The target is a DinB family protein from an unclassified Hymenobacter. The site is a patch of helices and neighbouring loops, rich in histidine and arginine, with some hydrophobic side chains among them.

Target sequence: MNHEKTIVDLILSQFEGKVQQTTAVFTALGAEAAQVPVAPDRNTVGYLLGHLVAVHDKLLEGLSLGERLHPEWDGLFLAPQQAGAAYPPYQELLAAWQQVNAALVAGFATLSVADWLTKHAYVSDADFAHEPHRNKLNLLLSRTGHLFHHGGQLALVKR

The binder is a 123-residue nanobody, starting from this sequence: QVQLQESGGGLVQAGGSLRLSCTASGRTFSINAMGWFRQAPGKDREFVAAIDWDDGIVDNAGSVKGRFTISRDNAKNTVYLQMNSLKPEDTAVYYCAAGGGYGWDVEGEYNYWGQGTQVTVSS

A model of the two together, with the target as the first chain:
Amino acid sequence: MNHEKTIVDLILSQFEGKVQQTTAVFTALGAEAAQVPVAPDRNTVGYLLGHLVAVHDKLLEGLSLGERLHPEWDGLFLAPQQAGAAYPPYQELLAAWQQVNAALVAGFATLSVADWLTKHAYVSDADFAHEPHRNKLNLLLSRTGHLFHHGGQLALVKR
Amino acid sequence: QVQLQESGGGLVQAGGSLRLSCTASGRTFSINAMGWFRQAPGKDREFVAAIDWDDGIVDNAGSVKGRFTISRDNAKNTVYLQMNSLKPEDTAVYYCAAGGGYGWDVEGEYNYWGQGTQVTVSS
Repeated sequence: MNHEKTIVDLILSQFEGKVQQTTAVFTALGAEAAQVPVAPDRNTVGYLLGHLVAVHDKLLEGLSLGERLHPEWDGLFLAPQQAGAAYPPYQELLAAWQQVNAALVAGFATLSVADWLTKHAYVSDADFAHEPHRNKLNLLLSRTGHLFHHGGQLALVKR
Repeated sequence: QVQLQESGGGLVQAGGSLRLSCTASGRTFSINAMGWFRQAPGKDREFVAAIDWDDGIVDNAGSVKGRFTISRDNAKNTVYLQMNSLKPEDTAVYYCAAGGGYGWDVEGEYNYWGQGTQVTVSS
């Protein structure tokens, strides 16, 4: 029995399961909810969709699983929500969400347990020598927590 | 347990610049983000800027966007706030914060706080 593989598989299943749930939530809310804030004076549903796309797109780079699919959106969605900004249409963002996450999941299948414990792309070799927890698995775990955080916000949205 | 040590505050004329530093020590593996908040006299503490400790994604309050830059030096466990084009309304105590949460503009998501450093911008 390989305990490390079991731990990796559990973490992957949490990410993948939450992606599926979050996709269903965005689909059910639909474009008509795009301008609805998740709470007074907080980000809108549409902004959070774009934000999650951009964060997961950077995760492709962080895990070295391929080229960025939507790097042009970093200025819009890895920055605070901007009043009056021309954001892409909701359905375009939802398609990109599915595209980016499909690329991530396909990429997960290419990594061995040992690969998951190697440094992620955003940490130098020198820093990793002193901070070995800055590996690909920990990066994925951090982004899984981020997804659960926004998933909780989205679950409370009233139409 | 994480301890945060701030430095770099002081008095500066409007239009000037300051650079704040905050060094984390202790169990830093529990930190997902570090950031800066500020509190002017008689006002609530407000978010200024934060940076993700792994991928370097940053967030800035709208009031400081374009003027303040947050950066990090992971080898030194240090975050910096470069403050340019300072205005009298930037006068406040600036607090470094570190946490494991993901709502970076929410002070309740931060577990560890520095003592604060005074920034005073004269007209």

Residues are numbered sequentially along each chain, not by an antibody scheme. Structures and effects on binding are a prediction model's presumably sensible guesses, and none has been measured.

At the start, the binder's CDR2 sets three aspartates against the target's arginines. D52 and D55 form salt bridges with target R143, while D54 pairs with target R134. Binder D55 also rests on target K58 and Y122, W53 on target R134, and I57 on target K58 and L78. In CDR1, F29 lies against target H133. In CDR3, Y102 covers target S142, G145 and H146, and D105 pairs with target R42. Each round mutates the working design, meaning the best one so far.

Round 1 makes G103→L in CDR3, and the result is expected to be a weaker binder. The glycine only grazes target H149, and with leucine the nanobody cannot be placed reliably. The loop may need glycine's small size or its backbone freedom here. The starting sequence remains the working design.

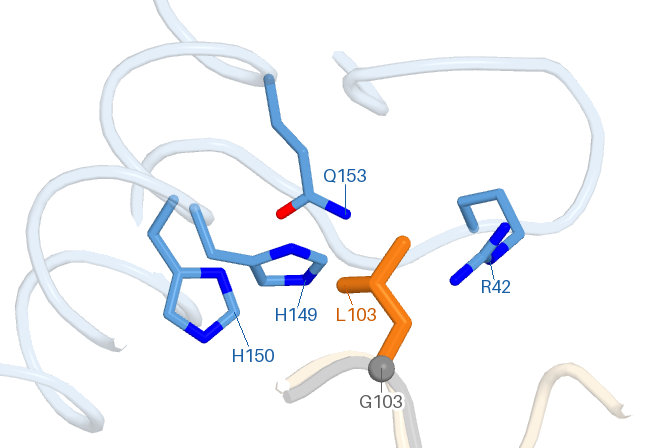
G103→L laid onto the earlier design's pose, with the old side chain in gray, the new one in orange, and target R42, H149, H150 and Q153 in blue. Throughout, dashed lines are the polar contacts of just the one model drawn; the description keeps to bonds found in a majority of the models.

Round 2, D54→E in CDR2, gives a predicted loss. Besides its salt bridge to target R134, the aspartate lies against target H120 and hydrogen bonds to it. Glutamate keeps the charge and adds one methylene, yet yields no dependable model of the complex. This suggests that the reach of the carboxylate matters, and D54 stays.

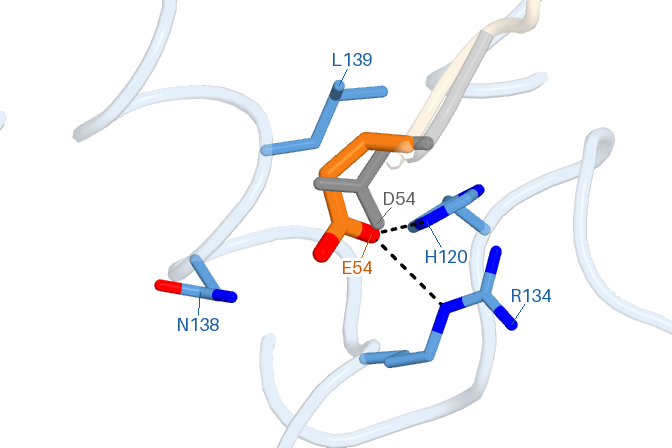
D54→E beside target H120, R134, N138 and L139.

Round 3 combines I57→A + D59→G in CDR2, for a predicted gain. Alanine gives up the isoleucine's packing on target K58 and only brushes L78, while position 59 skims target P80 both before and after. The nanobody shifts, and its Y102 leaves target G145 to settle against H51, V55 and L78. Binder D105 loses its salt bridge to target R42 in this model. Trimming CDR2 may let the tyrosine ring reach a more hydrophobic seat, though neither mutation can be credited alone. Both enter the working design.

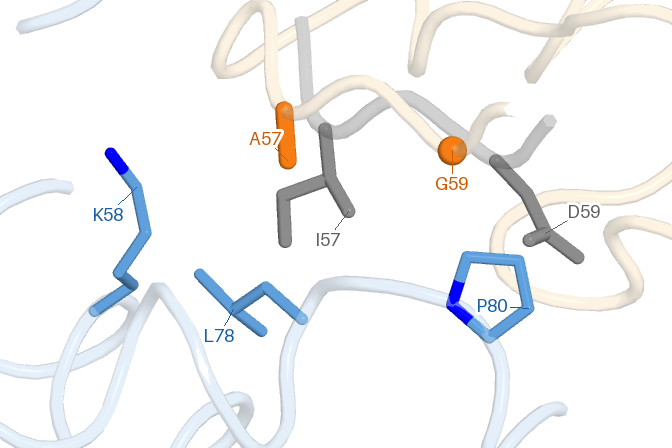
I57→A + D59→G with target K58, L78 and P80.

With E109→Y in CDR3, the variant in round 4 is expected to be a much stronger binder. The glutamate touches target H149 and hydrogen bonds to it. Tyrosine lies against both H146 and H149 of the target and hydrogen bonds to the backbone of G145 and H146. An aromatic ring suits the flat faces of histidines, and the hydroxyl offers a polar anchor, which plausibly accounts for the improvement. Y109 is carried forward.

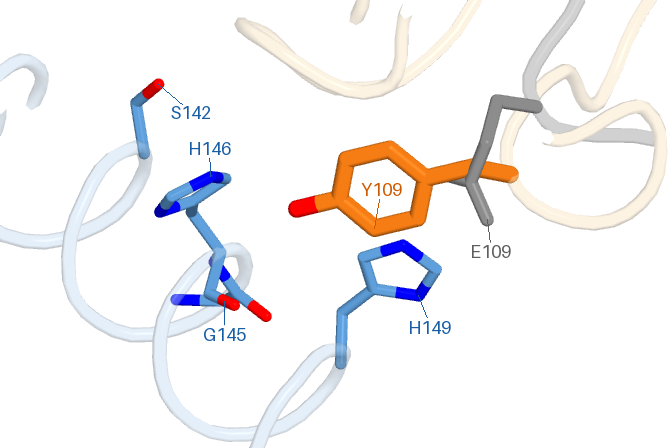
E109→Y near target S142, G145, H146 and H149.

Round 5 tries N32→S + W53→D, in CDR1 and CDR2, and brings a large predicted loss. Serine turns the asparagine's packing on target S142 into a hydrogen bond. Position 53 keeps its backbone hydrogen bond to target R134, but the tryptophan's packing on that arginine disappears, and the aspartate forms no salt bridge in return. Losing the broad indole surface is a plausible cause, although the serine may share the blame. Neither is kept.

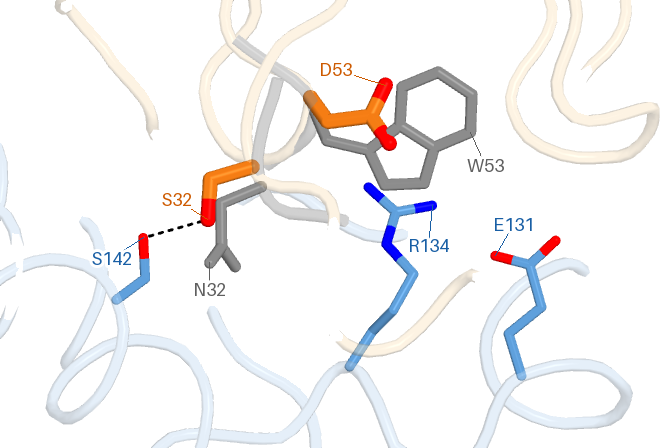
N32→S + W53→D with target E131, R134 and S142.

In round 6, D105→S in CDR3 is expected to weaken binding. In the working design, D105 once again forms a salt bridge with target R42, along with a backbone hydrogen bond. The neutral serine hardly reaches that arginine, so the loop probably loses a polar tether. The aspartate is retained.

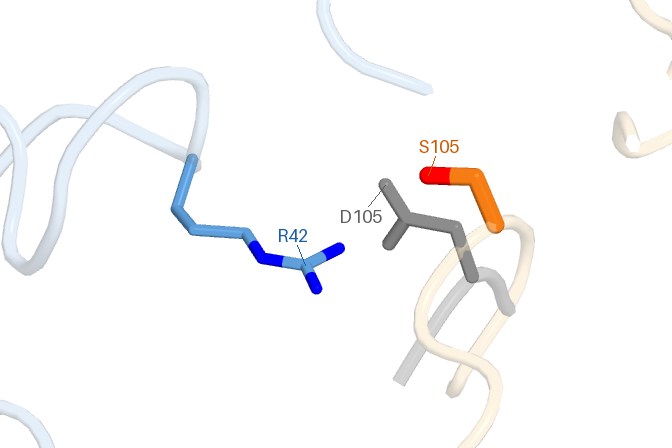
D105→S next to target R42.

Round 7 makes N111→Q in CDR3, and the outcome is a predicted gain. The amide moves one methylene further from the backbone, but neither residue has a lasting contact with the target, so the interface does not explain the result. Q111 joins the working design.

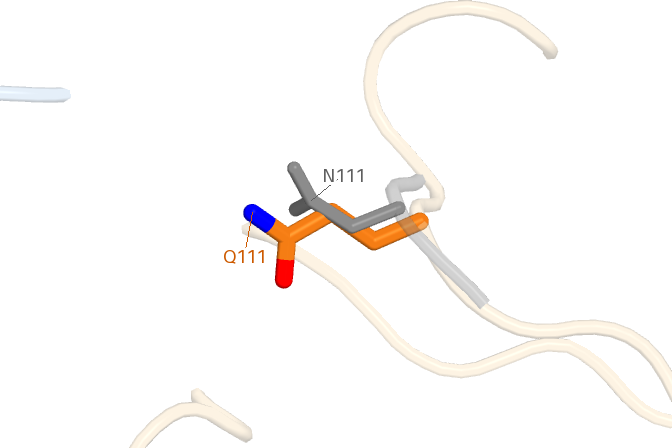
N111→Q, with no target residue near enough to draw.

Round 8 introduces Y109→N in CDR3, giving what is expected to be a weaker binder. By now the tyrosine's steady contact is its packing against target H149. Asparagine also lies against that histidine, and binder D54 picks up a hydrogen bond to target S142. Presumably a small amide is a poorer partner for the histidine than an aromatic ring is. Y109 stays.

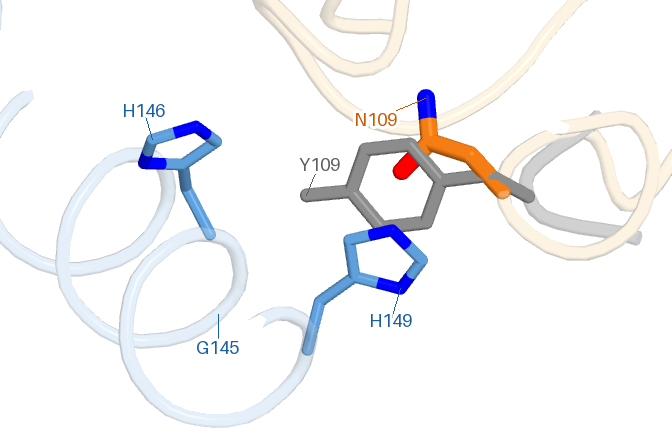
Y109→N alongside target G145, H146 and H149.

The CDR3 pair W104→Y + V106→G, in round 9, comes out as a predicted loss. The tryptophan hydrogen bonds to the backbone of target L78 and rests on P80. Tyrosine preserves both interactions and also meets target H51 and A79. At position 106, the valine's glancing contact with target H149 and Q153 gives way to an equally faint one with R42. These contacts offer no clear reason for the loss, though glycine might loosen the loop. The pair is dropped.

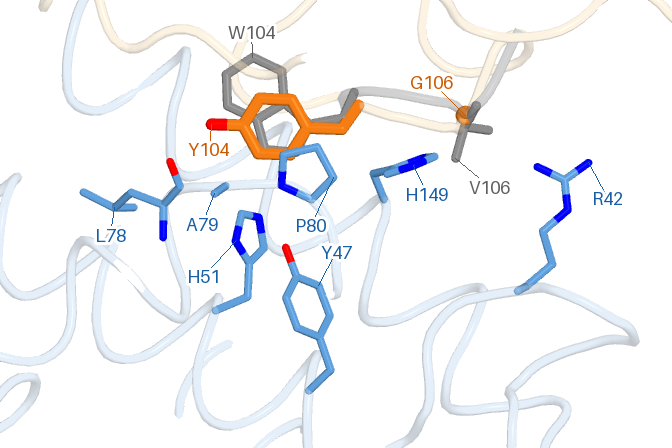
W104→Y + V106→G among target R42, H51, L78, A79, P80 and H149.

Round 10 tests Y109→R in CDR3, and the variant is expected to be a far weaker binder. The packing on target H149 is gone, the arginine finds no stable partner, and binder D105 loses its backbone hydrogen bond to target R42. As with asparagine, the ring is missing, and a positive charge probably adds a penalty at this arginine-rich site. The working design is unchanged.

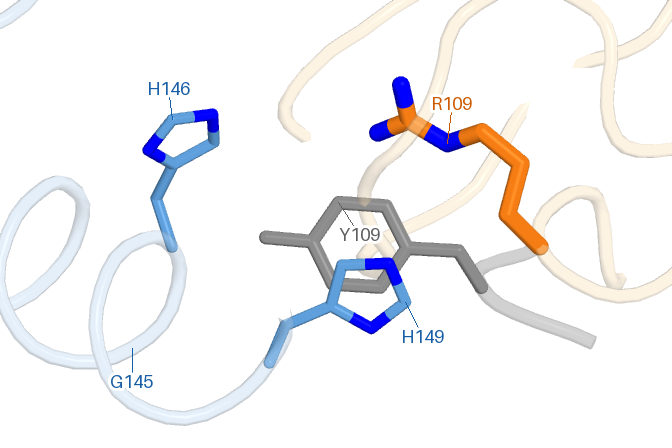
Y109→R with target G145, H146 and H149.

G59→A, in CDR2, produces a large predicted loss in round 11. Where glycine only skims target P80, alanine presses against it, and binder D105 loses its backbone hydrogen bond to target R42. Closer contact need not help: even a methyl group may nudge the nanobody out of position, or the backbone may need a shape that glycine adopts more easily. G59 is kept.

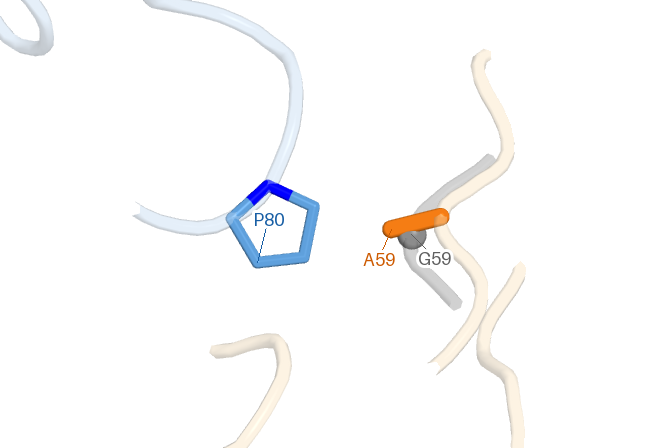
G59→A beside target P80.

Round 12 pairs D54→M + G59→Y in CDR2, and binding is expected to be much weaker. In the working design, D54 hydrogen bonds to target H120, lies against L139 and now makes its salt bridge with R143. Methionine offers only packing, on target N138, L139 and S142. The new tyrosine spreads across target H51, L78, A79 and P80, the nanobody moves, and its Y102 leaves target H51, V55 and L78 for G145 and H149. The lost charge, the displaced Y102 or both could be responsible. Neither mutation is adopted.

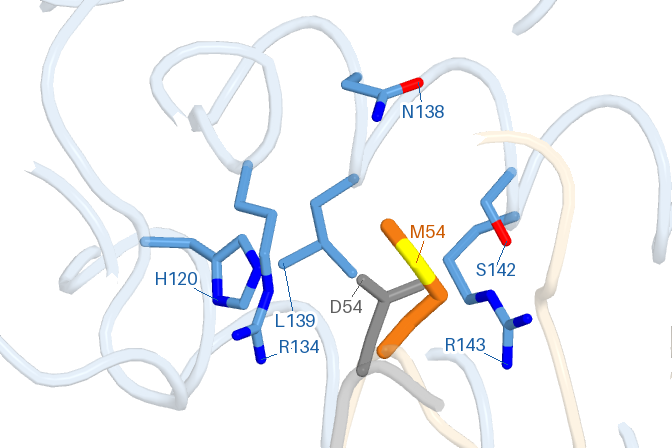
D54→M amid target H120, R134, N138, L139, S142 and R143.

Round 13 makes N32→D + Y102→F, in CDR1 and CDR3, with a large predicted loss. Beforehand, N32 hydrogen bonds to target S142, and Y102 nestles among target H51, V55, L78, R143 and H146. The variant has no trustworthy placement, so its contacts are unknown. Aspartate lacks the amide's ability to donate a hydrogen bond, and phenylalanine lacks the hydroxyl. Either could matter, and both mutations are set aside.

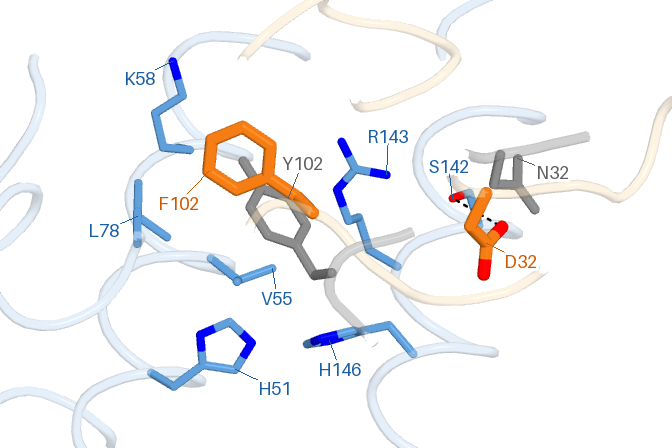
N32→D + Y102→F with target H51, V55, L78, S142, R143 and H146.

In round 14, D54→Y in CDR2 is expected to make a much weaker binder. A bulky neutral ring replaces the carboxylate that engages target H120 and R143, and the complex no longer settles into a clear arrangement. Together with the glutamate and methionine variants, this points to a need for a side chain that is both short and acidic. D54 remains.

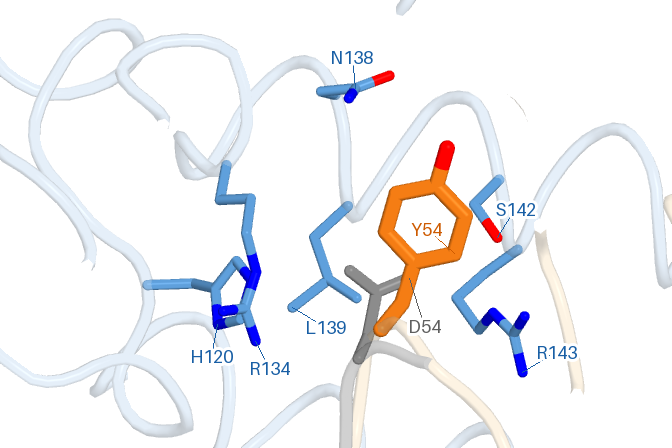
D54→Y near target H120, R134, L139 and R143.

Round 15 puts D52→W into CDR2, at a large predicted cost to binding. The salt bridge to target R143 is replaced by packing on V55, R143 and H146. Binder Y109 gains a hydrogen bond to target Q153, but binder Y102 loses its hold on target H51, V55 and L78. The indole seems to compete for the tyrosine's space while also removing a charge pair, and it is not carried forward.

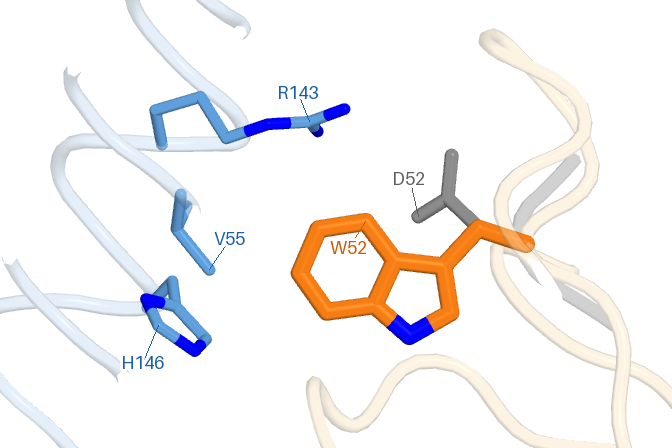
D52→W with target V55, R143 and H146.

For D52→Y + D54→N in CDR2, round 16 returns a large predicted loss. Both aspartates pair with target R143, both replacements are neutral, and no reliable binding mode emerges. Asparagine is close to aspartate in shape, but the accompanying tyrosine means the effects of charge and bulk cannot be separated. The aspartates stay.

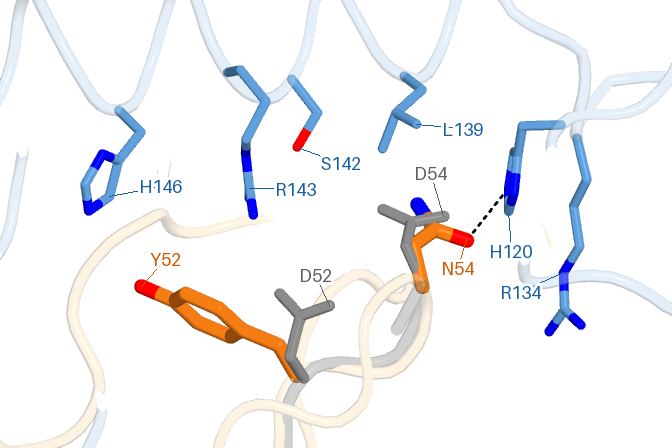
D52→Y + D54→N beside target H120, R134, L139, S142, R143 and H146.

Round 17 applies Y102→F + D105→L in CDR3, and the result is expected to be a far weaker binder. The tyrosine seated by target H51, V55 and L78 loses its hydroxyl, and a hydrophobic residue replaces the aspartate whose backbone bonds to target R42. The variant's position on the target is too uncertain to read contacts from. Both variants containing F102 fare badly, which hints that the hydroxyl matters, but neither isolates it. The pair is discarded.

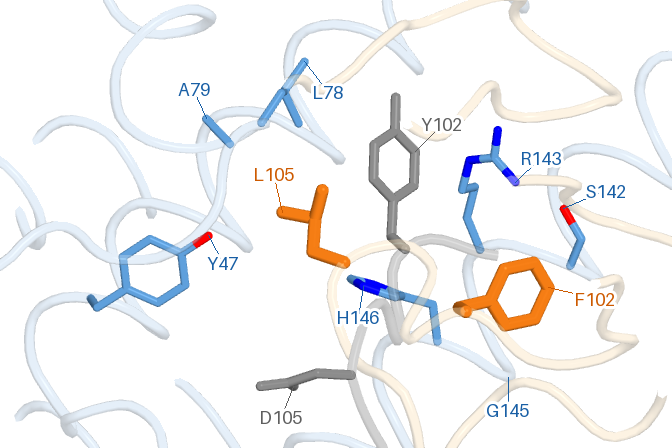
Y102→F + D105→L with target Y47, L78, A79, S142, R143 and H146.

The best design overall is the one from round 7, carrying I57→A + D59→G + E109→Y + N111→Q. It is expected to be a much stronger binder than the starting nanobody, and its interface is modelled with confidence.

Final sequence: QVQLQESGGGLVQAGGSLRLSCTASGRTFSINAMGWFRQAPGKDREFVAAIDWDDGAVGNAGSVKGRFTISRDNAKNTVYLQMNSLKPEDTAVYYCAAGGGYGWDVEGYYQYWGQGTQVTVSS

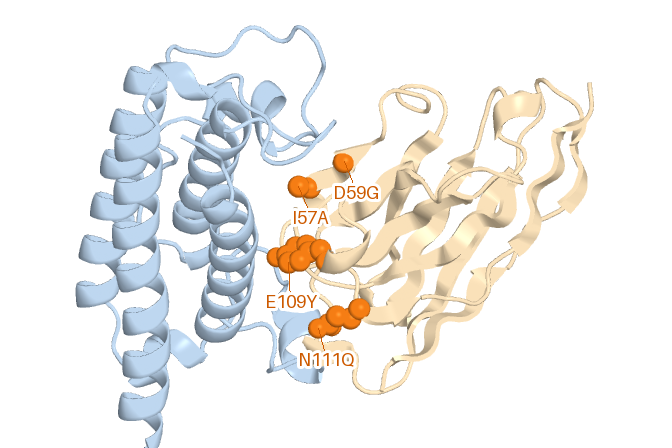
The whole final complex, with the target in pale blue, the binder in pale orange and the side chains that differ from the start as orange spheres.

Against this target, the predictions favor an acidic CDR2 and an aromatic CDR3. Binder D52, D54 and D55 converge on target R143, with D54 also bonding to target H120, and at position 54 even glutamate is a predicted loss. Binder Y102 belongs against target H51, V55 and L78, and tyrosine is the best residue tried at 109, facing target H149. Aspartate is preferred to serine at binder position 105, beside target R42. Glycine suits binder position 59, next to target P80, and the favored design pairs it with alanine at 57. Binder Q111 helps for no visible reason.

The binder's N32, W53 and W104 support the interface at target S142, R134 and the L78 to P80 stretch, respectively. They are worth keeping, though each is changed only as part of a pair. Binder F29 and D55 are untested, as is framework R72, which sits close to the like charge of target R134.

The predictions argue against bulky neutral residues at binder positions 52 and 54, added bulk at 59 or 103, a positive charge at 109, and mutations that push Y102 out of its seat, even when the new side chain touches more of the target.